# Building a nanobody against the R9 face of bacterial uL24

An arginine on a strand gives this site its character: a long, positively charged side chain beside a patch of glycines and small residues. The target is the large ribosomal subunit protein uL24 from Bacteria, and the binder is a nanobody of 120 residues. Everything here, structures and outcomes alike, is computed: the changes in binding are predictions, and none has been measured.

Target sequence: MKKIRKGDRVVILSGNDKGRSGEVIKVNPGESKALVRGINMVKRHQRQTQKQEAGIISKEAPIHLSNLAIADPKDGKPTRVGFRMNADGGKVRFAKRSGELIDG

Starting nanobody: QVQLQESGGGLVQAGGSLRLSCAASGSTSIPLIVGWYRQAPGKEREQVAGIFSDGYTRYADSVKGRFTISRDNDTVYLQMNSLKPEDTAVYYCAAIYISPDDPMGVDTYWGQGTQVTVSS

Co-folded model of the target and the binder:
């Protein structure tokens, strides 16, 4: 079960963006990293390939998942994530801080 | 140290409007959330609206469609339309920061509050 998923609202816990909030736009589970909209913006030189033109682009750089927390659905404060069974037998996430459901 | 000053409260008839202001000073960092809270006599303080650092807003169900939170520099506003007697409360501005000593904790700074009274 993944605790942080695409579309989640998260709080940034460390680094230059500490204390900001944003929406997760991509998760890389293998590297334990995510992209958060408008957070950790960098300029990157994109190398020329057979299909892509070289250039300088601005985009989100990955942030390690340990530096992110779910924004509690109740009030937006950072929360740890728990799991419980819903009525349909599937697992859903909840905010451990408030008890509120994250998935619905 | 962060200091918050509310203004704009008062007496208004049901169906009327008020605009609350919250001016912040003394901070060098951006708060995670600036929120408006209210507390009626005999009730728990509740969040009625919040605005995140990226501009995302949230509202209590009881005020959705009637209240609008916004930010202009260091000032956060709460536009309150279609006011009802049950909106009568002391309204507080709060700035919420991630704690420097606990990454999962917050430090909350409160204003002094401003009375809103809605007569029927």
């Amino acid at each position: 079960m993944k605790k942080i998923r695409k579309g989640d609202r998260v709080v940034i816990l460390s680094g230059n963006d500490k204390g900001r909030s944003g929406e997760v736009i991509k998760v890389n589970p293998g590297e334990s990293k995510a992209l958060v909209r408008g957070i950790n913006m960098v300029k990157r030189h994109q190398r020329q390939t057979q299909k892509q033109e070289a250039g300088i682009i601005s985009k989100e750089a990955p942030i390690h998942l340990s530096n992110l927390a779910i924004a509690d659905p109740k009030d937006g404060k950072p929360t740890r994530v728990g799991f419980r069974m819903n009525a349909d037998g599937g697992k859903v996430r909840f905010a451990k801080r408030s008890g509120e459901l994250i998935d619905g | 140290q962060v200091q918050l000053q509310e203004s704009g409260g008062g007496l208004v008839q049901a169906g009327g409007s008020l605009r609350l202001s919250c001016a912040a000073s003394g901070s060098t960092s951006i708060p995670l959330i600036v929120g408006w809270y209210r507390q009626a006599p005999g009730k728990e303080r509740e969040q009625v609206a919040g605005i995140f650092s990226d501009g995302y807003t949230r509202y209590a169900d009881s005020v959705k469609g009637r209240f609008t939170i916004s930010r202009d520099n260091d000032t956060v506003y709460l536009q309150m339309n279609s006011l009802k007697p049950e909106d009568t409360a002391v309204y507080y501005c709060a700035a919420i920061y991630i704690s420097p000593d606990d990454p999962m904790g917050v430090d909350t700074y409160w204003g002094q509050g401003t009375q809103v009274t809605v007569s029927s």

Residues are numbered sequentially along each chain, not by an antibody scheme. The arginine is the target's R9. In the starting model, binder D54 in CDR2 forms a salt bridge with it, while F52 and Y56 lie against it. F52 also reaches target S21 and G76, S53 hydrogen-bonds to the backbone of S21, and R58 does the same to P73. CDR1 contributes L32, over V11 and G19, and I33, against G76. From CDR3, I96, I98, M104 and V106 cover a greasier stretch around L13, K77 and P78.

Each variant below is built on the working design, which at first is the starting nanobody.

## 1. L32I

The mutation L32I, in CDR1, is predicted to be tolerated, with binding about the same, so the working design stays as it is. L32 touches target V11 and G19; I32 keeps V11, gives up G19 and picks up P78. Nearby contacts shift too: binder F52 gains A71, while I98 trades V11 and P78 for L13. Leucine and isoleucine are equally greasy and similar in size, which probably explains why so little changes overall.

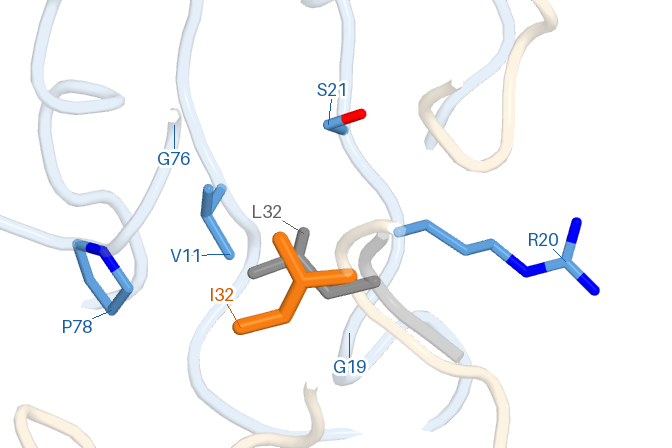
Close-up of L32I, with the old side chain in gray, the new one in orange and target residues, including V11, G19 and P78, in blue. Dashes in these pictures mark polar contacts in a single prediction; the text counts only contacts that most of the models share.

## 2. F52Y, I98M and P100W

This variant combines F52Y in CDR2 with I98M and P100W in CDR3, and the result is a large predicted loss. The working design is unchanged. F52 covers target R9, S21 and G76, I98 sits on V11, G19 and P78, and P100 only grazes K18. The model finds no placement of the variant it trusts, so the new contacts can't be read. Tryptophan is far bulkier than proline and may not fit near K18, but with three mutations together the blame can't be assigned.

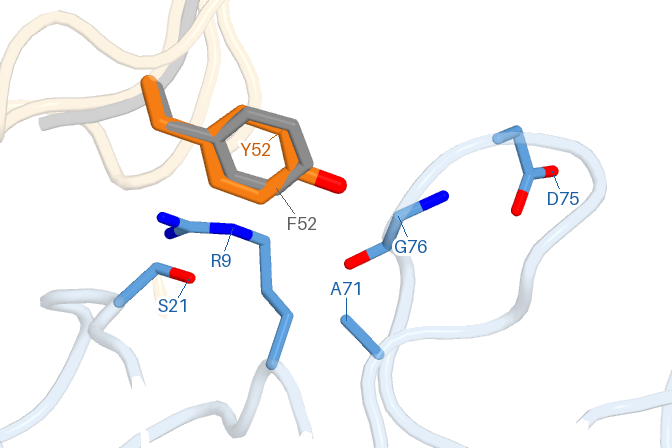
Close-up of F52Y, with the variant laid onto the earlier design's pose, near target R9, S21 and G76.

## 3. F52Y, S53R and R58K

Three CDR2 mutations, F52Y, S53R and R58K, are together predicted to be strongly damaging, and none is kept. In the working design, F52 rests on target R9, S21 and G76. S53 lies against R20 and hydrogen-bonds to the backbone of S21, and R58 hydrogen-bonds to the backbone of P73 while touching D75. No reliable arrangement emerges for the replacements. One plausible problem is S53R, which brings a positive charge towards target R20, though the trial doesn't isolate it.

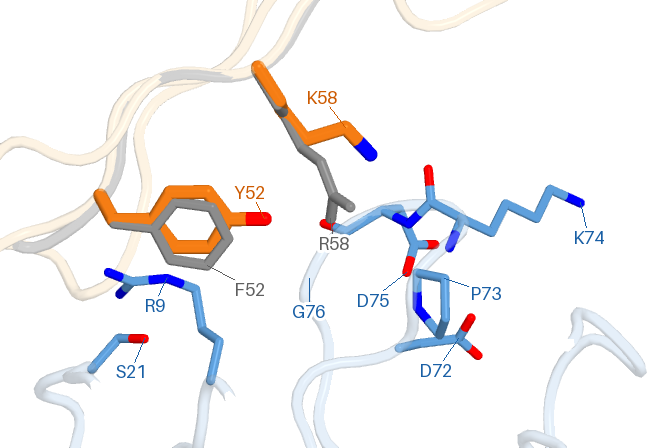
Close-up of F52Y and R58K, with the variant laid onto the earlier design's pose, near target R9, P73, D75 and G76.

## 4. I33S, F52W and D54Y

Here I33S in CDR1 joins F52W and D54Y in CDR2, and the modelled interaction becomes much weaker. The working design stands. I33 and F52 both press on target G76, with F52 also reaching R9 and S21, and D54 holds its salt bridge to R9. The variant has no dependable modelled position. Tyrosine carries no negative charge to pair with R9, a likely part of the loss, but the other two mutations could contribute as well.

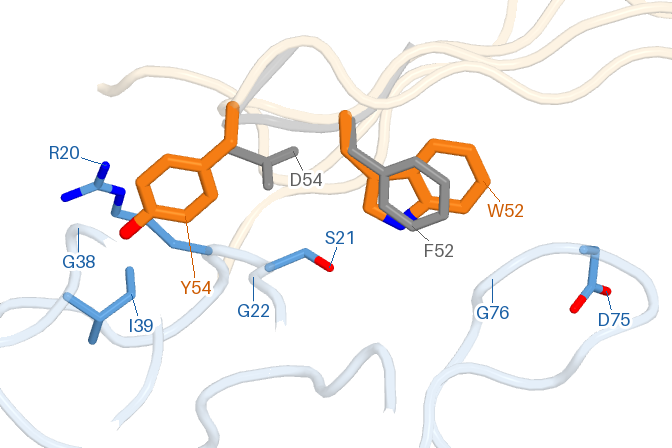
Close-up of F52W and D54Y, with the variant laid onto the earlier design's pose, near target R20, S21, G22 and G76.

## 5. L32R, D54N and R58N

L32R in CDR1, with D54N and R58N in CDR2, brings another large predicted loss, and nothing is carried forward. The old side chains touch target V11 and G19 (L32), pair with R9 (D54), and bind the P73 backbone beside D75 (R58). Where the new ones would settle is unclear. Asparagine is close to aspartate in size but neutral, so losing the charge opposite R9 may matter; the other mutations leave that unproven.

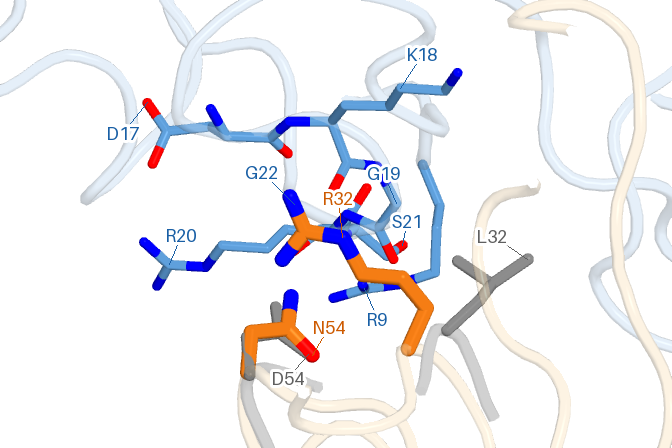
Close-up of L32R and D54N, with the variant laid onto the earlier design's pose, near target R9, G19, R20 and S21.

## 6. P31V, L32I and R58V

P31V and L32I in CDR1 are paired with R58V in CDR2, and the combination is predicted to be far worse than the working design, which is retained. P31 makes only slight contact with target G19, L32 covers V11 and G19, and R58 serves the P73 backbone and D75. The variant's contacts are too uncertain to list. L32I alone was tolerated, so suspicion falls on the other two: valine at 58 has neither charge nor hydrogen-bonding ability in its side chain, a probable handicap there.

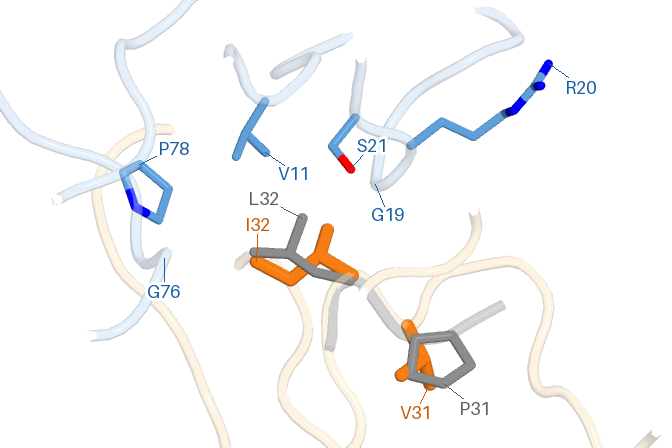
Close-up of L32I and P31V near target V11, G19, S21 and P78.

## 7. D54Y

D54Y, now on its own in CDR2, gives a large predicted loss, and D54 stays in the working design. This isolates the position: the aspartate's salt bridge to target R9 is the one contact replaced, and the model has no trustworthy home for the tyrosine. The likely reason is charge, since tyrosine is neutral as well as much larger. The mutation alone is enough to produce a loss as severe as that of variant 4, whose other two changes therefore remain unjudged.

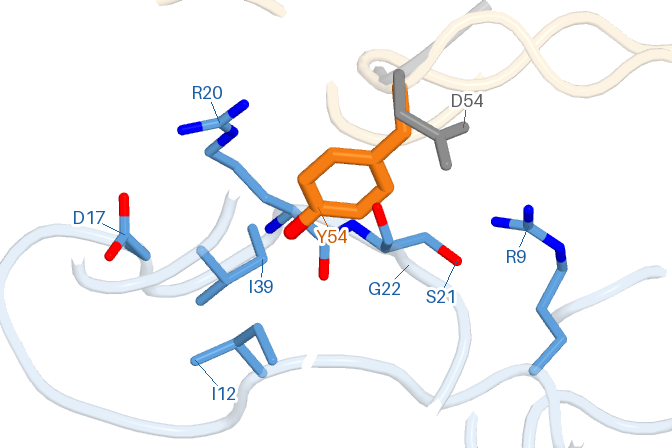
Close-up of D54Y, with the variant laid onto the earlier design's pose, near target R9, R20, S21 and G22.

## 8. P31L, S53R and S99T

P31L in CDR1, S53R in CDR2 and S99T in CDR3 are together predicted to be highly damaging, so the working design keeps all three original residues. This time the contacts can be read. L31 still grazes target G19 and T99 still grazes K18, much as their predecessors did. R53, however, lies against R20 with like charges close together, and the hydrogen bond from S53 to the S21 backbone is gone. Repulsion between the two arginines is the natural suspect, and it would also fit variant 3.

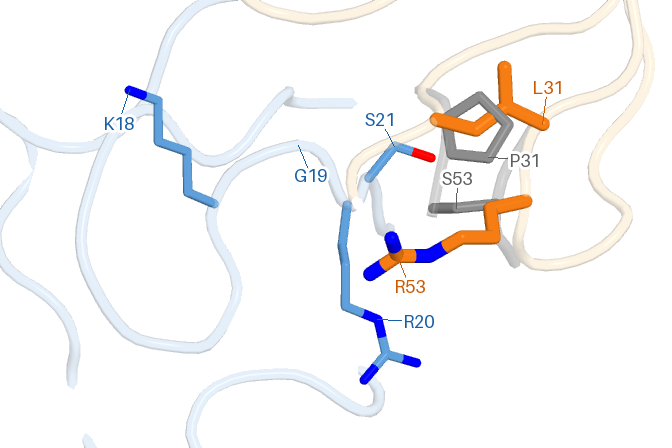
Close-up of S53R and P31L near target K18, G19, R20 and S21.

## 9. T28I, Y56H and V106T

The mutations are T28I in CDR1, Y56H in CDR2 and V106T in CDR3, and together they bring a predicted gain. All three enter the working design. The contacts hardly account for it. Position 28 has no steady contact with the target before or after, H56 still lies against R9 as Y56 did, and T106 still covers K77 and P78. Elsewhere, binder L32 gains a contact with R20. Nothing here shows which mutation helps, or whether all of them do.

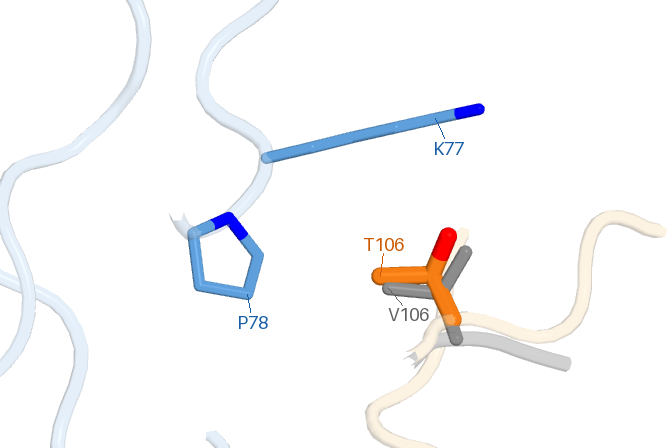
Close-up of V106T beside target K77 and P78.

## 10. S53T, D54N and I96F

On the new working design, S53T and D54N in CDR2 plus I96F in CDR3 cause a large predicted loss, and none is adopted. S53 hydrogen-bonds to the backbone of target S21, D54 pairs with R9, and I96 sits on K77. The variant can't be placed with confidence. The neutral asparagine opposite R9 is again a reasonable suspect, but S53T and I96F are never separated from it here.

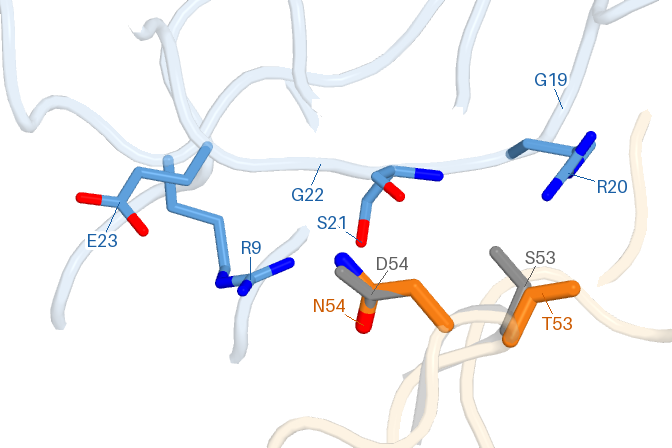
Close-up of D54N and S53T, with the variant laid onto the earlier design's pose, near target R9, G19, R20 and S21.

## 11. D54T

D54T, a single CDR2 mutation, is predicted to be severely damaging, and the aspartate remains. The salt bridge to target R9 is what the working design has at this position, and no firm position is modelled for the threonine. Threonine is much smaller than tyrosine, yet both fail in the predictions. What they share is the missing negative charge, so charge looks a better explanation than size.

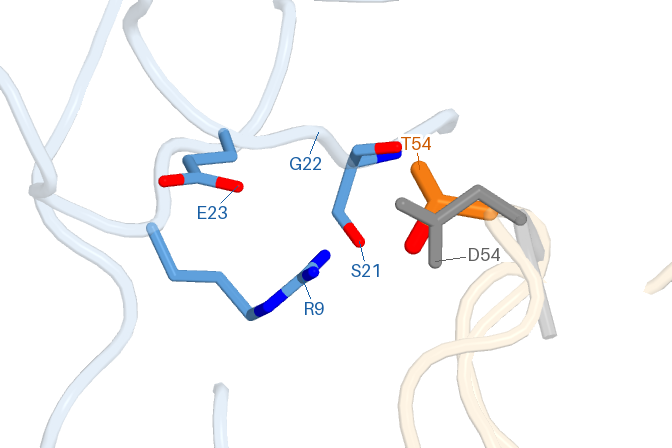
Close-up of D54T, with the variant laid onto the earlier design's pose, near target R9, S21 and G22.

## 12. S53N

S53N, alone in CDR2, is predicted to be advantageous, and N53 joins the working design. The serine's side chain hydrogen-bonds to the backbone of target S21. The asparagine's keeps that bond, adds one to the backbone of G19 and lies against R20. Binder L32 loses its contacts with G19 and R20, evidently an affordable price. Asparagine is longer than serine, still polar and uncharged, which probably lets it reach more of this strand without the like-charge problem an arginine brings.

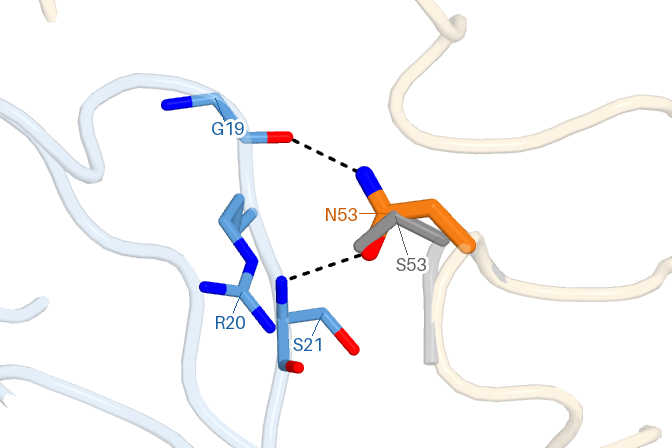
Close-up of S53N near target G19, R20 and S21.

## 13. D54Y

D54Y returns, now beside N53, and the predicted loss is large once more. The working design keeps D54 and its salt bridge to target R9. As before, the tyrosine's contacts can't be resolved. The improved surroundings don't rescue the mutation, consistent with a need for negative charge facing R9.

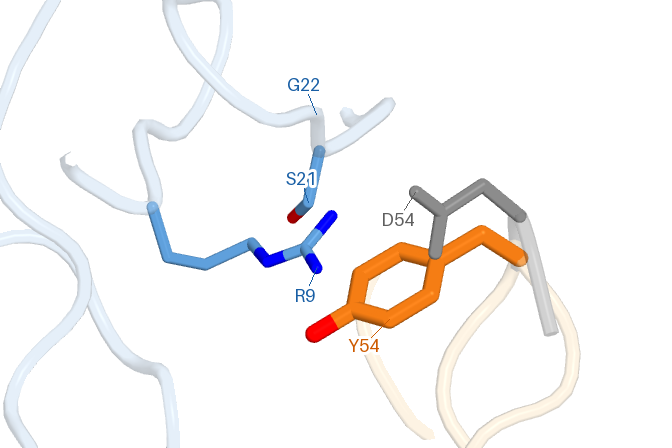
Close-up of D54Y near target R9, S21 and G22.

## 14. D54S, H56N and R58N

D54S, H56N and R58N, all in CDR2, weaken the modelled interaction severely, and all three are dropped. D54 pairs with target R9, H56 lies against the same arginine, and R58 now hydrogen-bonds to the backbones of both P73 and K74 while touching K74 and D75. The replacements have no settled contacts. Serine, like the other residues tried at 54, lacks the charge to pair with R9; what H56N and R58N add to the loss is unknown.

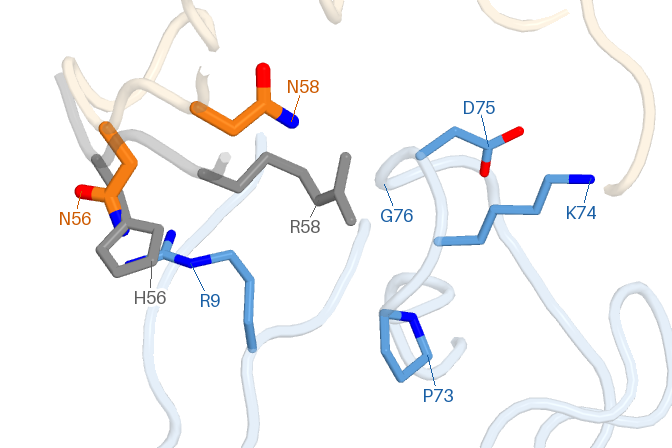
Close-up of R58N and H56N near target R9, P73, K74 and D75.

## 15. H56E, I96Y and M104S

With H56E in CDR2 and I96Y and M104S in CDR3, the prediction is again a large loss, and the working design is untouched. H56 contacts target R9, I96 contacts K77, and M104 spans L13, A69, P78, T79 and R80. None of the new contacts is reliable. Serine is small and polar where methionine is long and greasy, so M104S may give up much of that broad contact. The trial can't separate it from the others, nor show whether a glutamate near R9 helps or hurts.

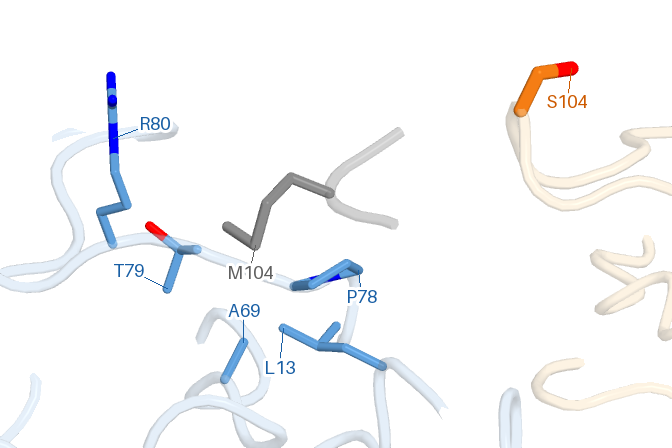
Close-up of M104S, with the variant laid onto the earlier design's pose, near target L13, A69, P78, T79 and R80.

## 16. I98L

I98L in CDR3 is predicted to be neutral, so I98 stays. The isoleucine touches target V11, K18, G19 and P78; the leucine keeps all four and adds L13. That extra contact brings no clear predicted benefit. The two side chains are similar in size and greasiness, which fits the even result.

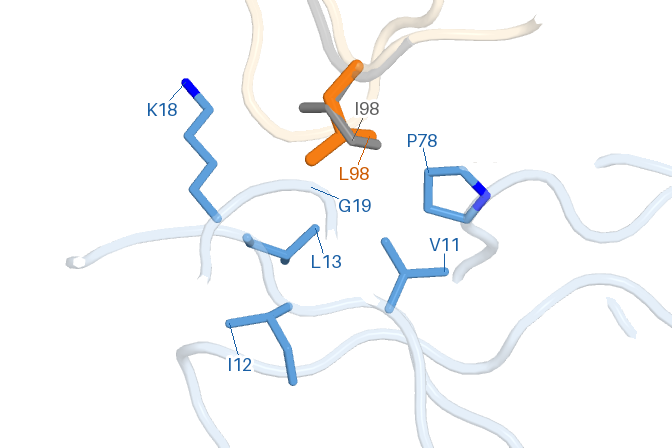
Close-up of I98L near target V11, L13, K18, G19 and P78.

## The final design

The best design is the working design after variant 12. It carries T28I, S53N, Y56H and V106T, and it shows a large predicted gain over the starting nanobody, with a confidently modelled interface.

Final nanobody: QVQLQESGGGLVQAGGSLRLSCAASGSISIPLIVGWYRQAPGKEREQVAGIFNDGHTRYADSVKGRFTISRDNDTVYLQMNSLKPEDTAVYYCAAIYISPDDPMGTDTYWGQGTQVTVSS

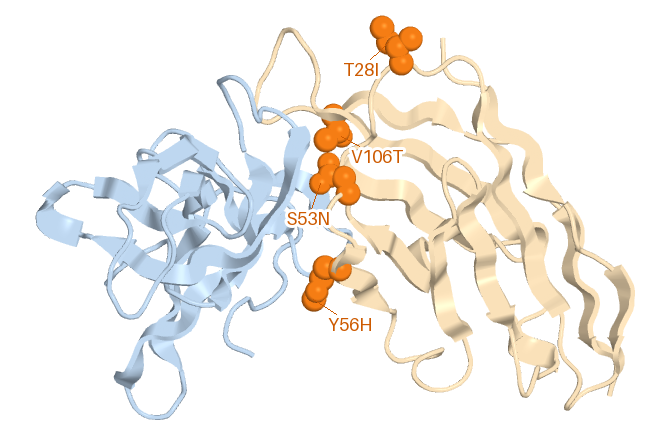
The whole final complex, with the target in pale blue, the binder in pale orange and the side chains that differ from the start as orange spheres.

## What this target wants from a binder

The predictions most clearly favor a negative charge facing R9. D54 supplies it, and tyrosine and threonine each fail there alone. Asparagine and serine also appear in losing variants, though never by themselves. Glutamate is untested at 54.

Next to it, position 53 favors a polar, uncharged side chain that can hydrogen-bond to the backbone of G19 and S21. Asparagine is the best seen. Arginine is best avoided so close to R20, although both variants that carry it contain other changes.

Around V11, G19 and P78, the predictions favor medium-sized greasy side chains at 32 and 98, where leucine and isoleucine are interchangeable. M104, F52, I33 and I96 make further contacts worth keeping, but their replacements were tried only in groups, so their individual importance is unsettled. The same caution applies to R58, which holds the backbone of P73 and K74: every variant that changes it loses, always alongside other mutations.

Finally, T28I, Y56H and V106T are best kept as a set, since the predictions support them together and don't show which one matters.